User: The target is ferric nitrobindin-like protein from Corynebacterium diphtheriae.

Target sequence: MPSKQVGWWTMSEHTNDEVQPTALSGNDAVNRAAEQWKESAHRNIPGLGDLPIPDDTANLREGPNLHDGLLALLPLVGVWRGTGHADTAEEGQYAFGQQITFAHDGENYLTYESRIWKLDDEGNSTDLDYRESGFWRISLKDEIEVVLTHSTGVAEIFYGEPMNERAWQIESASTMVTAQGPATLGPGKRLYGLMPNNNLGWVDERMVDGEMRPRMSAELSRVIG

Starting minibinder sequence: ESPPERELIEFLKIFVKFFFPDMSDEDAEKLVKKLMKETGSSAENSSAFPAFFRALFKAKRDS

All structures and outcomes here come from comparing computed predictions, not from measurements. What is the verdict on the binder mutation F18H?

Reply: Strongly detrimental, by prediction. Binder Phe18, in helix 1, lies against target Gln169, Lys189, Arg190, Leu191, Val203 and Glu205, with a backbone hydrogen bond to Lys189. With histidine, the binder cannot be placed reliably. A smaller, more polar ring probably suits this patch poorly. The start remains the running best.

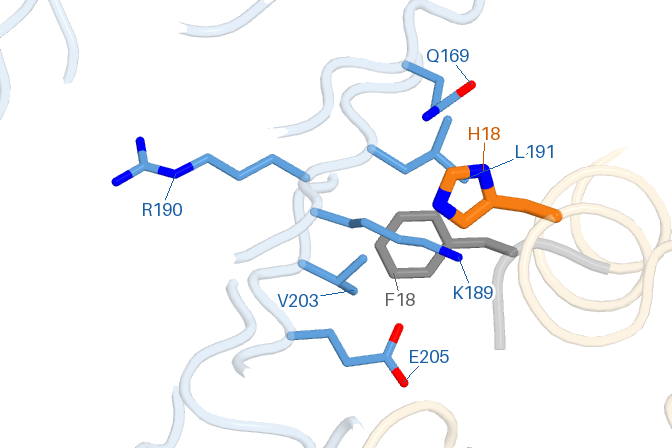
F18H, with the old side chain gray, the new one orange, and target residues including Lys189, Leu191 and Val203 blue. Only one of the repeated predictions is pictured each time, with dashes for its possible hydrogen bonds; a bond that most other predictions lack is treated as absent in the text.

User: Tell me what F57N does to affinity for the target.

Reply: It leaves predicted affinity about unchanged. Binder Phe57, in helix 3, covers target Pro214 through Ser217. Asparagine keeps the Pro214 contact and hydrogen bonds to Ser217, which may offset the lost packing. A like-charge encounter between binder Arg61 and target Arg213 also disappears. The mutation is not kept.

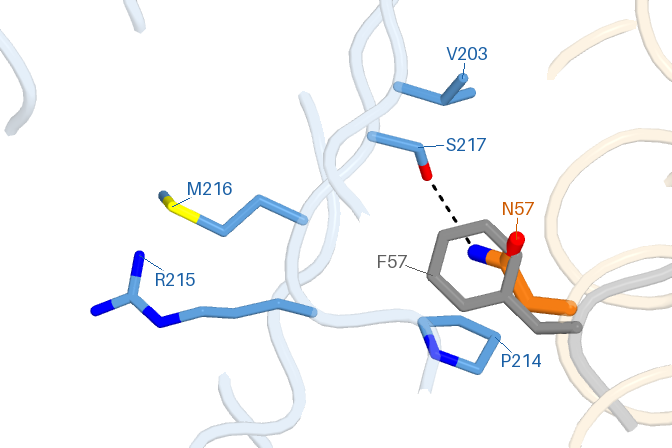
F57N beside target Pro214, Arg215, Met216 and Ser217.

User: Good or bad for binding: P3E with F18H?

Reply: Very bad, the prediction says, so neither is kept. Binder position 3 makes no consistent target contact with either side chain. Binder His18 holds target Lys189, Arg190, Leu191 and Val203 but loses Gln169, Glu205 and the backbone hydrogen bond, while binder Glu7 leaves target Pro196. Since F18H also fails alone, it is the likely cause.

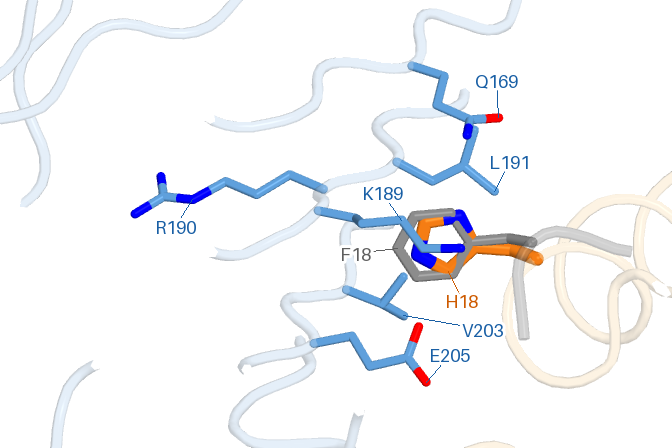
F18H among target Gln169, Lys189, Leu191 and Glu205.

User: Does S46L with F57M do anything to binding at all?

Reply: Yes, it strengthens predicted binding, and this variant becomes the running best. In helix 3, binder Ser46 only grazes target Asn197, whereas leucine rests against both Pro196 and Asn197 in that loop. Binder Met57 retains target Pro214, Met216 and Ser217, giving up Arg215. Extra nonpolar coverage of the loop is a plausible reason, but neither mutation is tested alone.

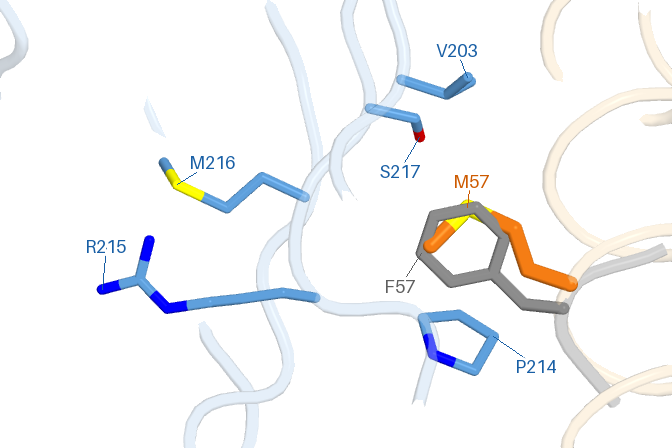
F57M beside target Pro214, Met216 and Ser217.

User: Is the variant with L8Y and F11L worse at binding than the running best?

Reply: No, they are predicted to be comparable, and the pair is not carried forward. In helix 1, binder Tyr8 keeps leucine's contact with target Pro196 and adds Met195. Binder Phe11 spans target Gly193 through Pro196, while Leu11 reaches only Met195. A gain may balance a loss, or both may matter little.

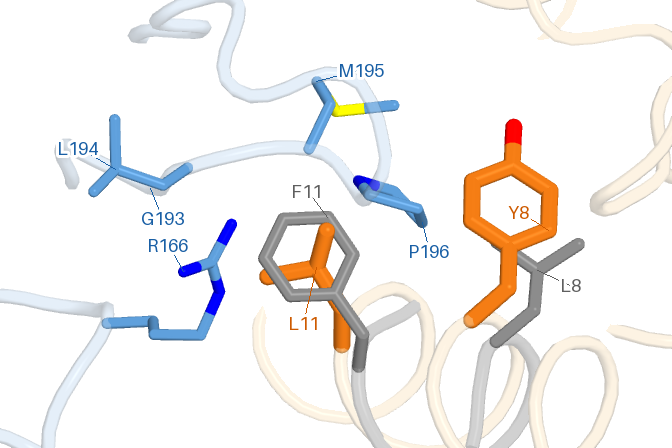
L8Y and F11L near target Gly193, Leu194, Met195 and Pro196.

User: Does R61F improve binding to the target?

Reply: No, it makes predicted binding worse. Binder Arg61, in helix 3, forms a salt bridge with target Asp87 and leans on Pro214. Phenylalanine touches target Arg213 and Pro214 but cannot pair with a charge. The salt bridge seems worth more than the added packing, so arginine stays.

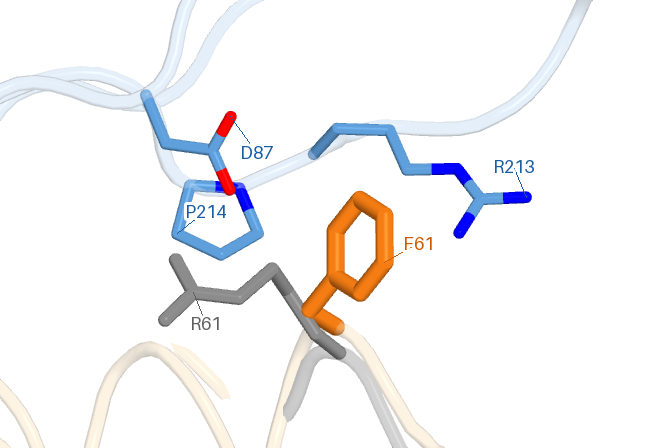
R61F with target Asp87, Arg213 and Pro214.

User: Verdict on I14L?

Reply: Beneficial in the prediction, so it joins S46L and F57M in the running best. Binder Ile14, in helix 1, sits against target Met163, Ala167 and Leu191, while leucine only brushes these and Asn164. The contacts do not explain the gain. Leucine generally favors helices more than beta-branched isoleucine does, which might contribute.

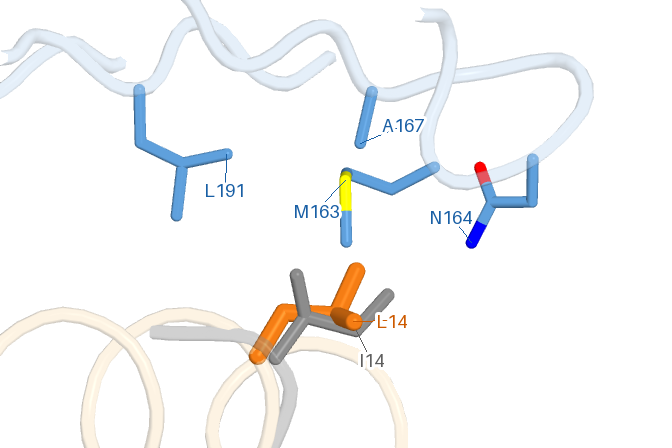
I14L near target Met163, Asn164, Ala167 and Leu191.

User: Tell me what L14F with F15L does to affinity.

Reply: It lowers predicted affinity sharply, and neither is kept. Binder Phe14 meets target Met163, Ala167 and Leu191 more fully than leucine does. But binder Phe15 rests on target Leu191 and Val203, and Leu15 hardly reaches even Leu191. Binder Phe11 also loses target Gly193 and Leu194, and binder Phe49 loses target Glu219. Either removing the ring at 15 or adding bulk at 14 could unsettle the interface.

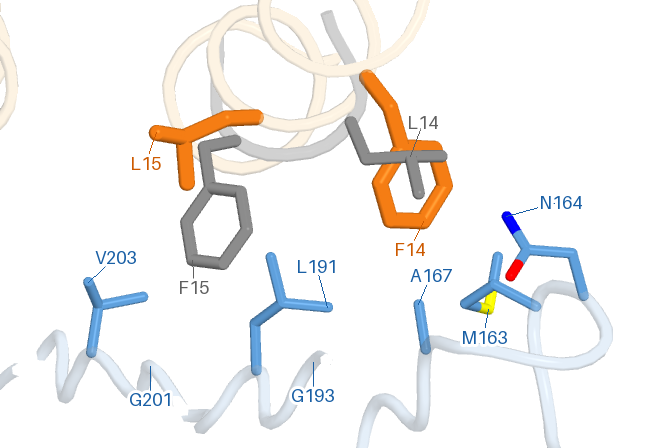
L14F and F15L near target Met163, Ala167, Leu191 and Val203.

User: Good or bad for binding: L14Y with K60W?

Reply: Very bad, as modelled, so the running best stands. Beforehand, binder Leu14 lightly touches the target around Ala167, and binder Lys60, in helix 3, forms a salt bridge with target Glu205 and contacts Pro214. The variant yields no trustworthy arrangement, so its contacts are unknown. Added bulk and lost charge are both possible causes.

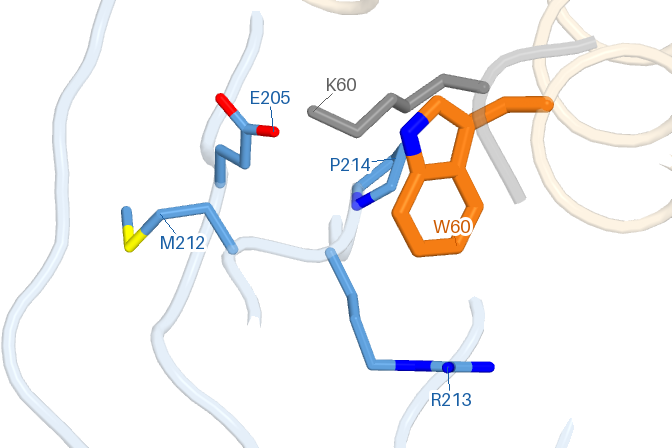
K60W near target Glu205, Met212, Arg213 and Pro214.

User: Does F19R do anything to binding at all?

Reply: Yes, it greatly weakens predicted binding and is dropped. Binder Phe19, in helix 1, lies across target Val203, Glu205 and Pro214. Arginine retains only Pro214 and makes no salt bridge with Glu205. Binder Lys60 loses target Glu205 and Pro214, and binder Arg61 loses its bridge to target Asp87. The ring may help position these neighboring charge pairs.

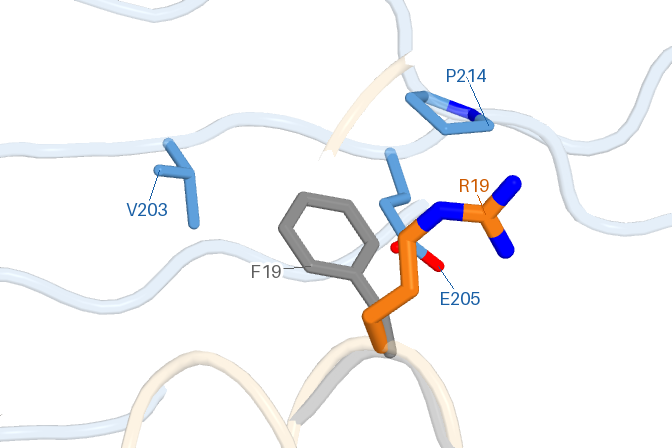
F19R beside target Val203, Glu205 and Pro214.

User: Is the F19V variant worse at binding than the running best?

Reply: Yes, far worse by prediction. Binder Val19 loses the ring's contacts with target Val203 and Pro214 and only skims Glu205, whose salt bridge with binder Lys60 again disappears. Being nonpolar is apparently not enough without phenylalanine's reach and broad face. Phe19 stays.

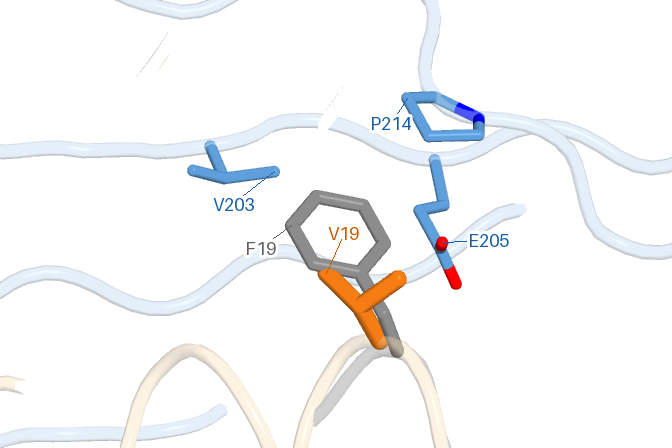
F19V beside target Val203, Glu205 and Pro214.

User: Does F11T improve binding to the target?

Reply: No, the computed effect is roughly neutral, and Phe11 stays. Of the target stretch from Gly193 to Pro196, threonine keeps only Met195. Meanwhile binder Phe15, Phe53 and Arg61 gain packing with target Gly201, Met195 and Asp87, respectively. Along with the earlier variant containing F11L, this suggests that position 11 tolerates a smaller side chain.

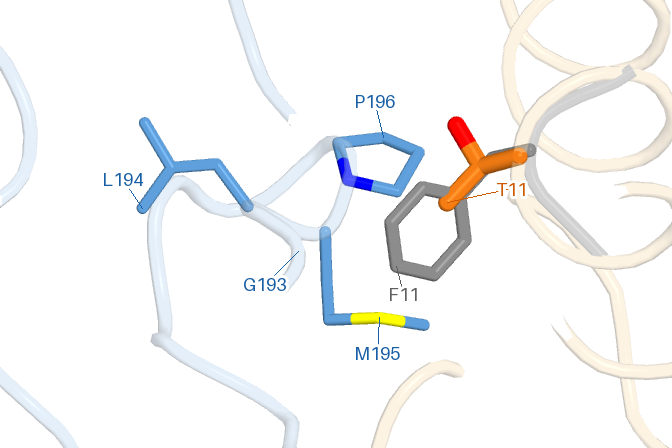
F11T along target Gly193, Leu194, Met195 and Pro196.

User: Verdict on M57R?

Reply: Strongly detrimental in the prediction, so methionine stays. In the running best, binder Met57 lies along target Pro214, Arg215 and Met216. Arginine keeps Pro214 and hydrogen bonds to target Ser217. Asparagine makes those same contacts harmlessly in the starting design, so contacts alone do not explain the drop. A long, positively charged side chain may be hard to accommodate here.

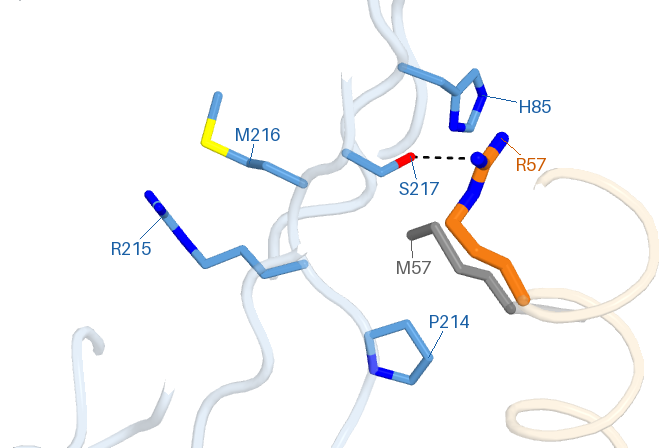
M57R near target His85, Pro214, Arg215, Met216 and Ser217.

User: Tell me what F53L does to affinity for the target.

Reply: It raises predicted affinity and enters the running best. Binder Phe53, in helix 3, touches target Ser217, while leucine reaches Val203 as well. Binder Phe49 gains target Gly201 and binder Pro50 gains target Glu219, although binder Phe11 leaves target Pro196. The smaller side chain may let helix 3 settle more snugly onto the target's strands.

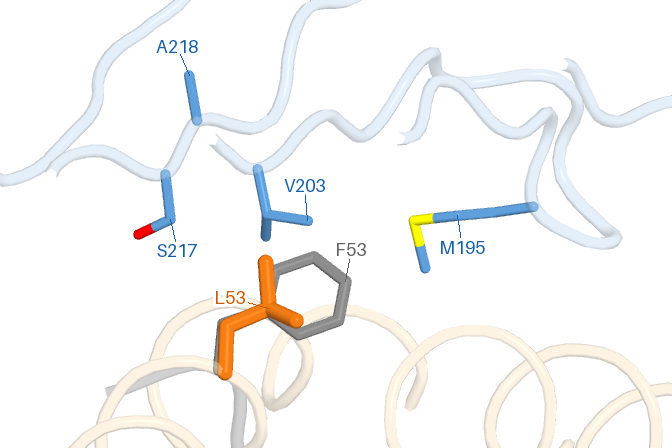
F53L near target Met195, Val203, Ser217 and Ala218.

User: Good or bad for binding: F15Y?

Reply: Neither good nor bad, as computed, and it is not adopted. Binder Tyr15 preserves the ring's contacts with target Leu191 and Val203 and adds hydrogen bonds to the backbone of Gly193 and Gly201. Binder Arg61 gains packing with target Asp87 and a hydrogen bond to the Pro214 backbone. The cost of taking the hydroxyl out of water may cancel these gains.

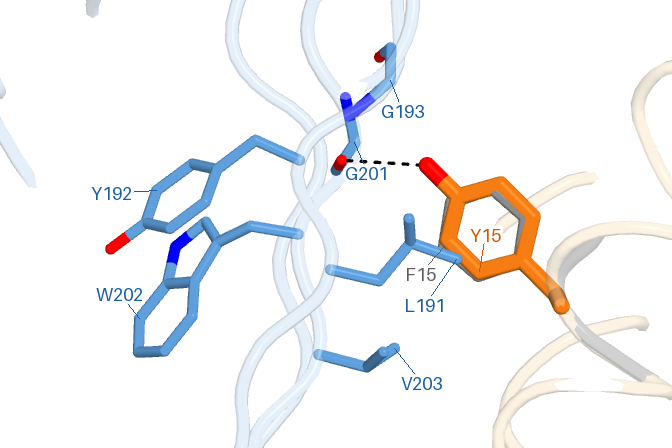
F15Y among target Leu191, Gly193, Gly201 and Val203.

User: Does F15Y with L46M do anything to binding at all?

Reply: Not really, it is predicted to be neutral, so the running best stands. Binder Tyr15 again adds its hydrogen bonds, now also pressing against target Gly201. Binder Met46 keeps leucine's contacts with target Pro196 and Asn197 but loses Met195, while binder Phe11 regains target Pro196. Either nonpolar side chain seems able to cover this loop.

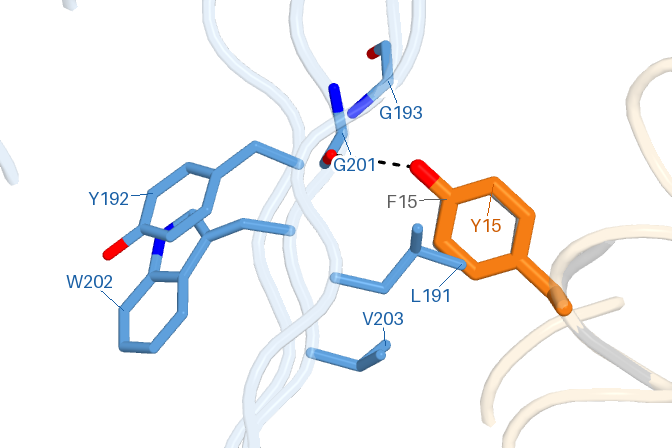
F15Y with target Leu191, Gly193, Gly201 and Val203.

User: Is the variant with F49E and R54Q worse at binding than the running best?

Reply: Yes, it is predicted to be much worse, and neither mutation is kept. In helix 3, binder Phe49 covers target Met195, Gly201 and Glu219, whereas glutamate merely grazes Glu219. Binder Gln54 keeps arginine's contact with target His85 and adds a hydrogen bond to it. Binder Glu7, Leu53 and Arg61 lose packing, though Phe11 and Phe15 gain some. Replacing a ring with a negative charge beside target Glu219 is the likelier problem, but it is not tested alone.

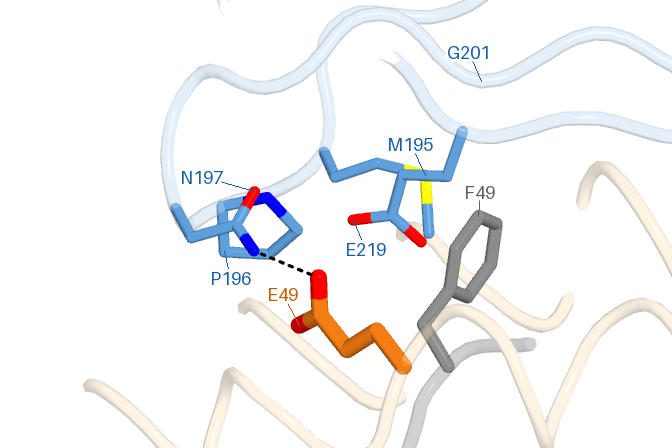
F49E near target Met195, Gly201 and Glu219.

User: Does L8R improve binding to the target?

Reply: No, it makes modelled binding worse, so leucine stays. Binder Leu8 rests on target Pro196, which arginine scarcely reaches, and binder Pro50 loses target Glu219. Since tyrosine is tolerated here alongside F11L, the proline ring probably prefers a nonpolar or aromatic partner to a charged one.

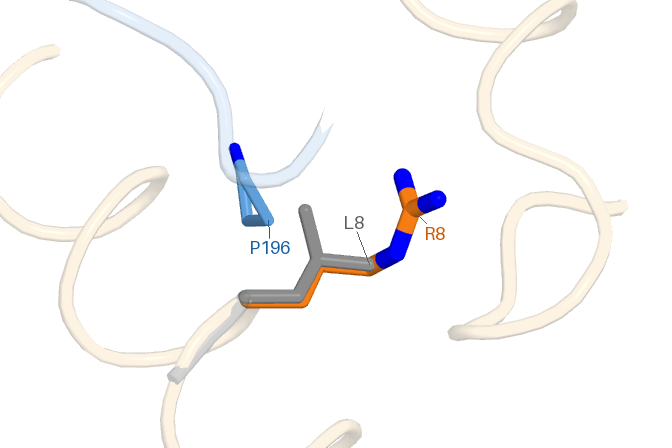
L8R beside target Pro196.

User: Which design comes out best overall?

Reply: The variant carrying I14L, S46L, F53L and F57M. It is predicted to bind far better than the start, and its interface is modelled with confidence.

Final sequence: ESPPERELIEFLKLFVKFFFPDMSDEDAEKLVKKLMKETGSSAENLSAFPAFLRALMKAKRDS

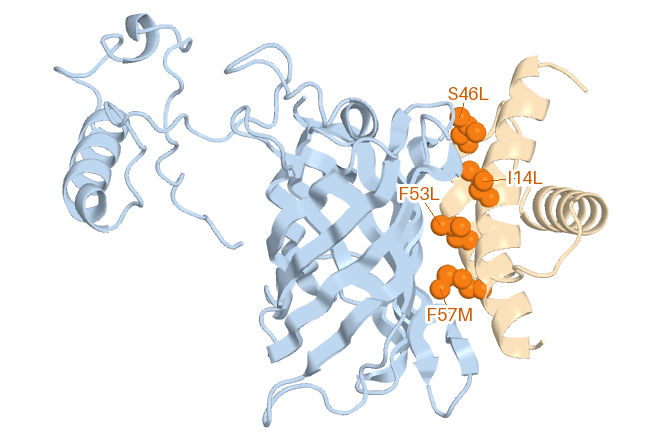
The whole final complex, with the target pale blue, the binder pale orange, and side chains that differ from the start as orange spheres.

User: What does this target want from a binder?

Reply: The predictions favor aromatic rings on helix 1, laid over target Leu191, Val203 and their neighbors. Binder Phe18 and Phe19 have the clearest support. Position 15 accepts phenylalanine or tyrosine, with no evident reward for extra hydrogen bonds. Leucine is favored over isoleucine at 14, while 11 tolerates smaller residues.

On helix 3, they favor leucine over phenylalanine at 53, the combination of Leu46 and Met57, and probably a retained Phe49. Binder Leu8 and Leu46 cover the target loop at Pro196. Positive charge appears useful where it has a partner: binder Arg61 with target Asp87 and, less directly tested, binder Lys60 with target Glu205.

The predictions disfavor arginine at binder positions 8, 19 and 57, histidine at 18, valine at 19 and phenylalanine at 61. Aromatic residues at 14, leucine at 15, glutamate at 49 and tryptophan at 60 also warrant caution, though each appears only alongside another mutation.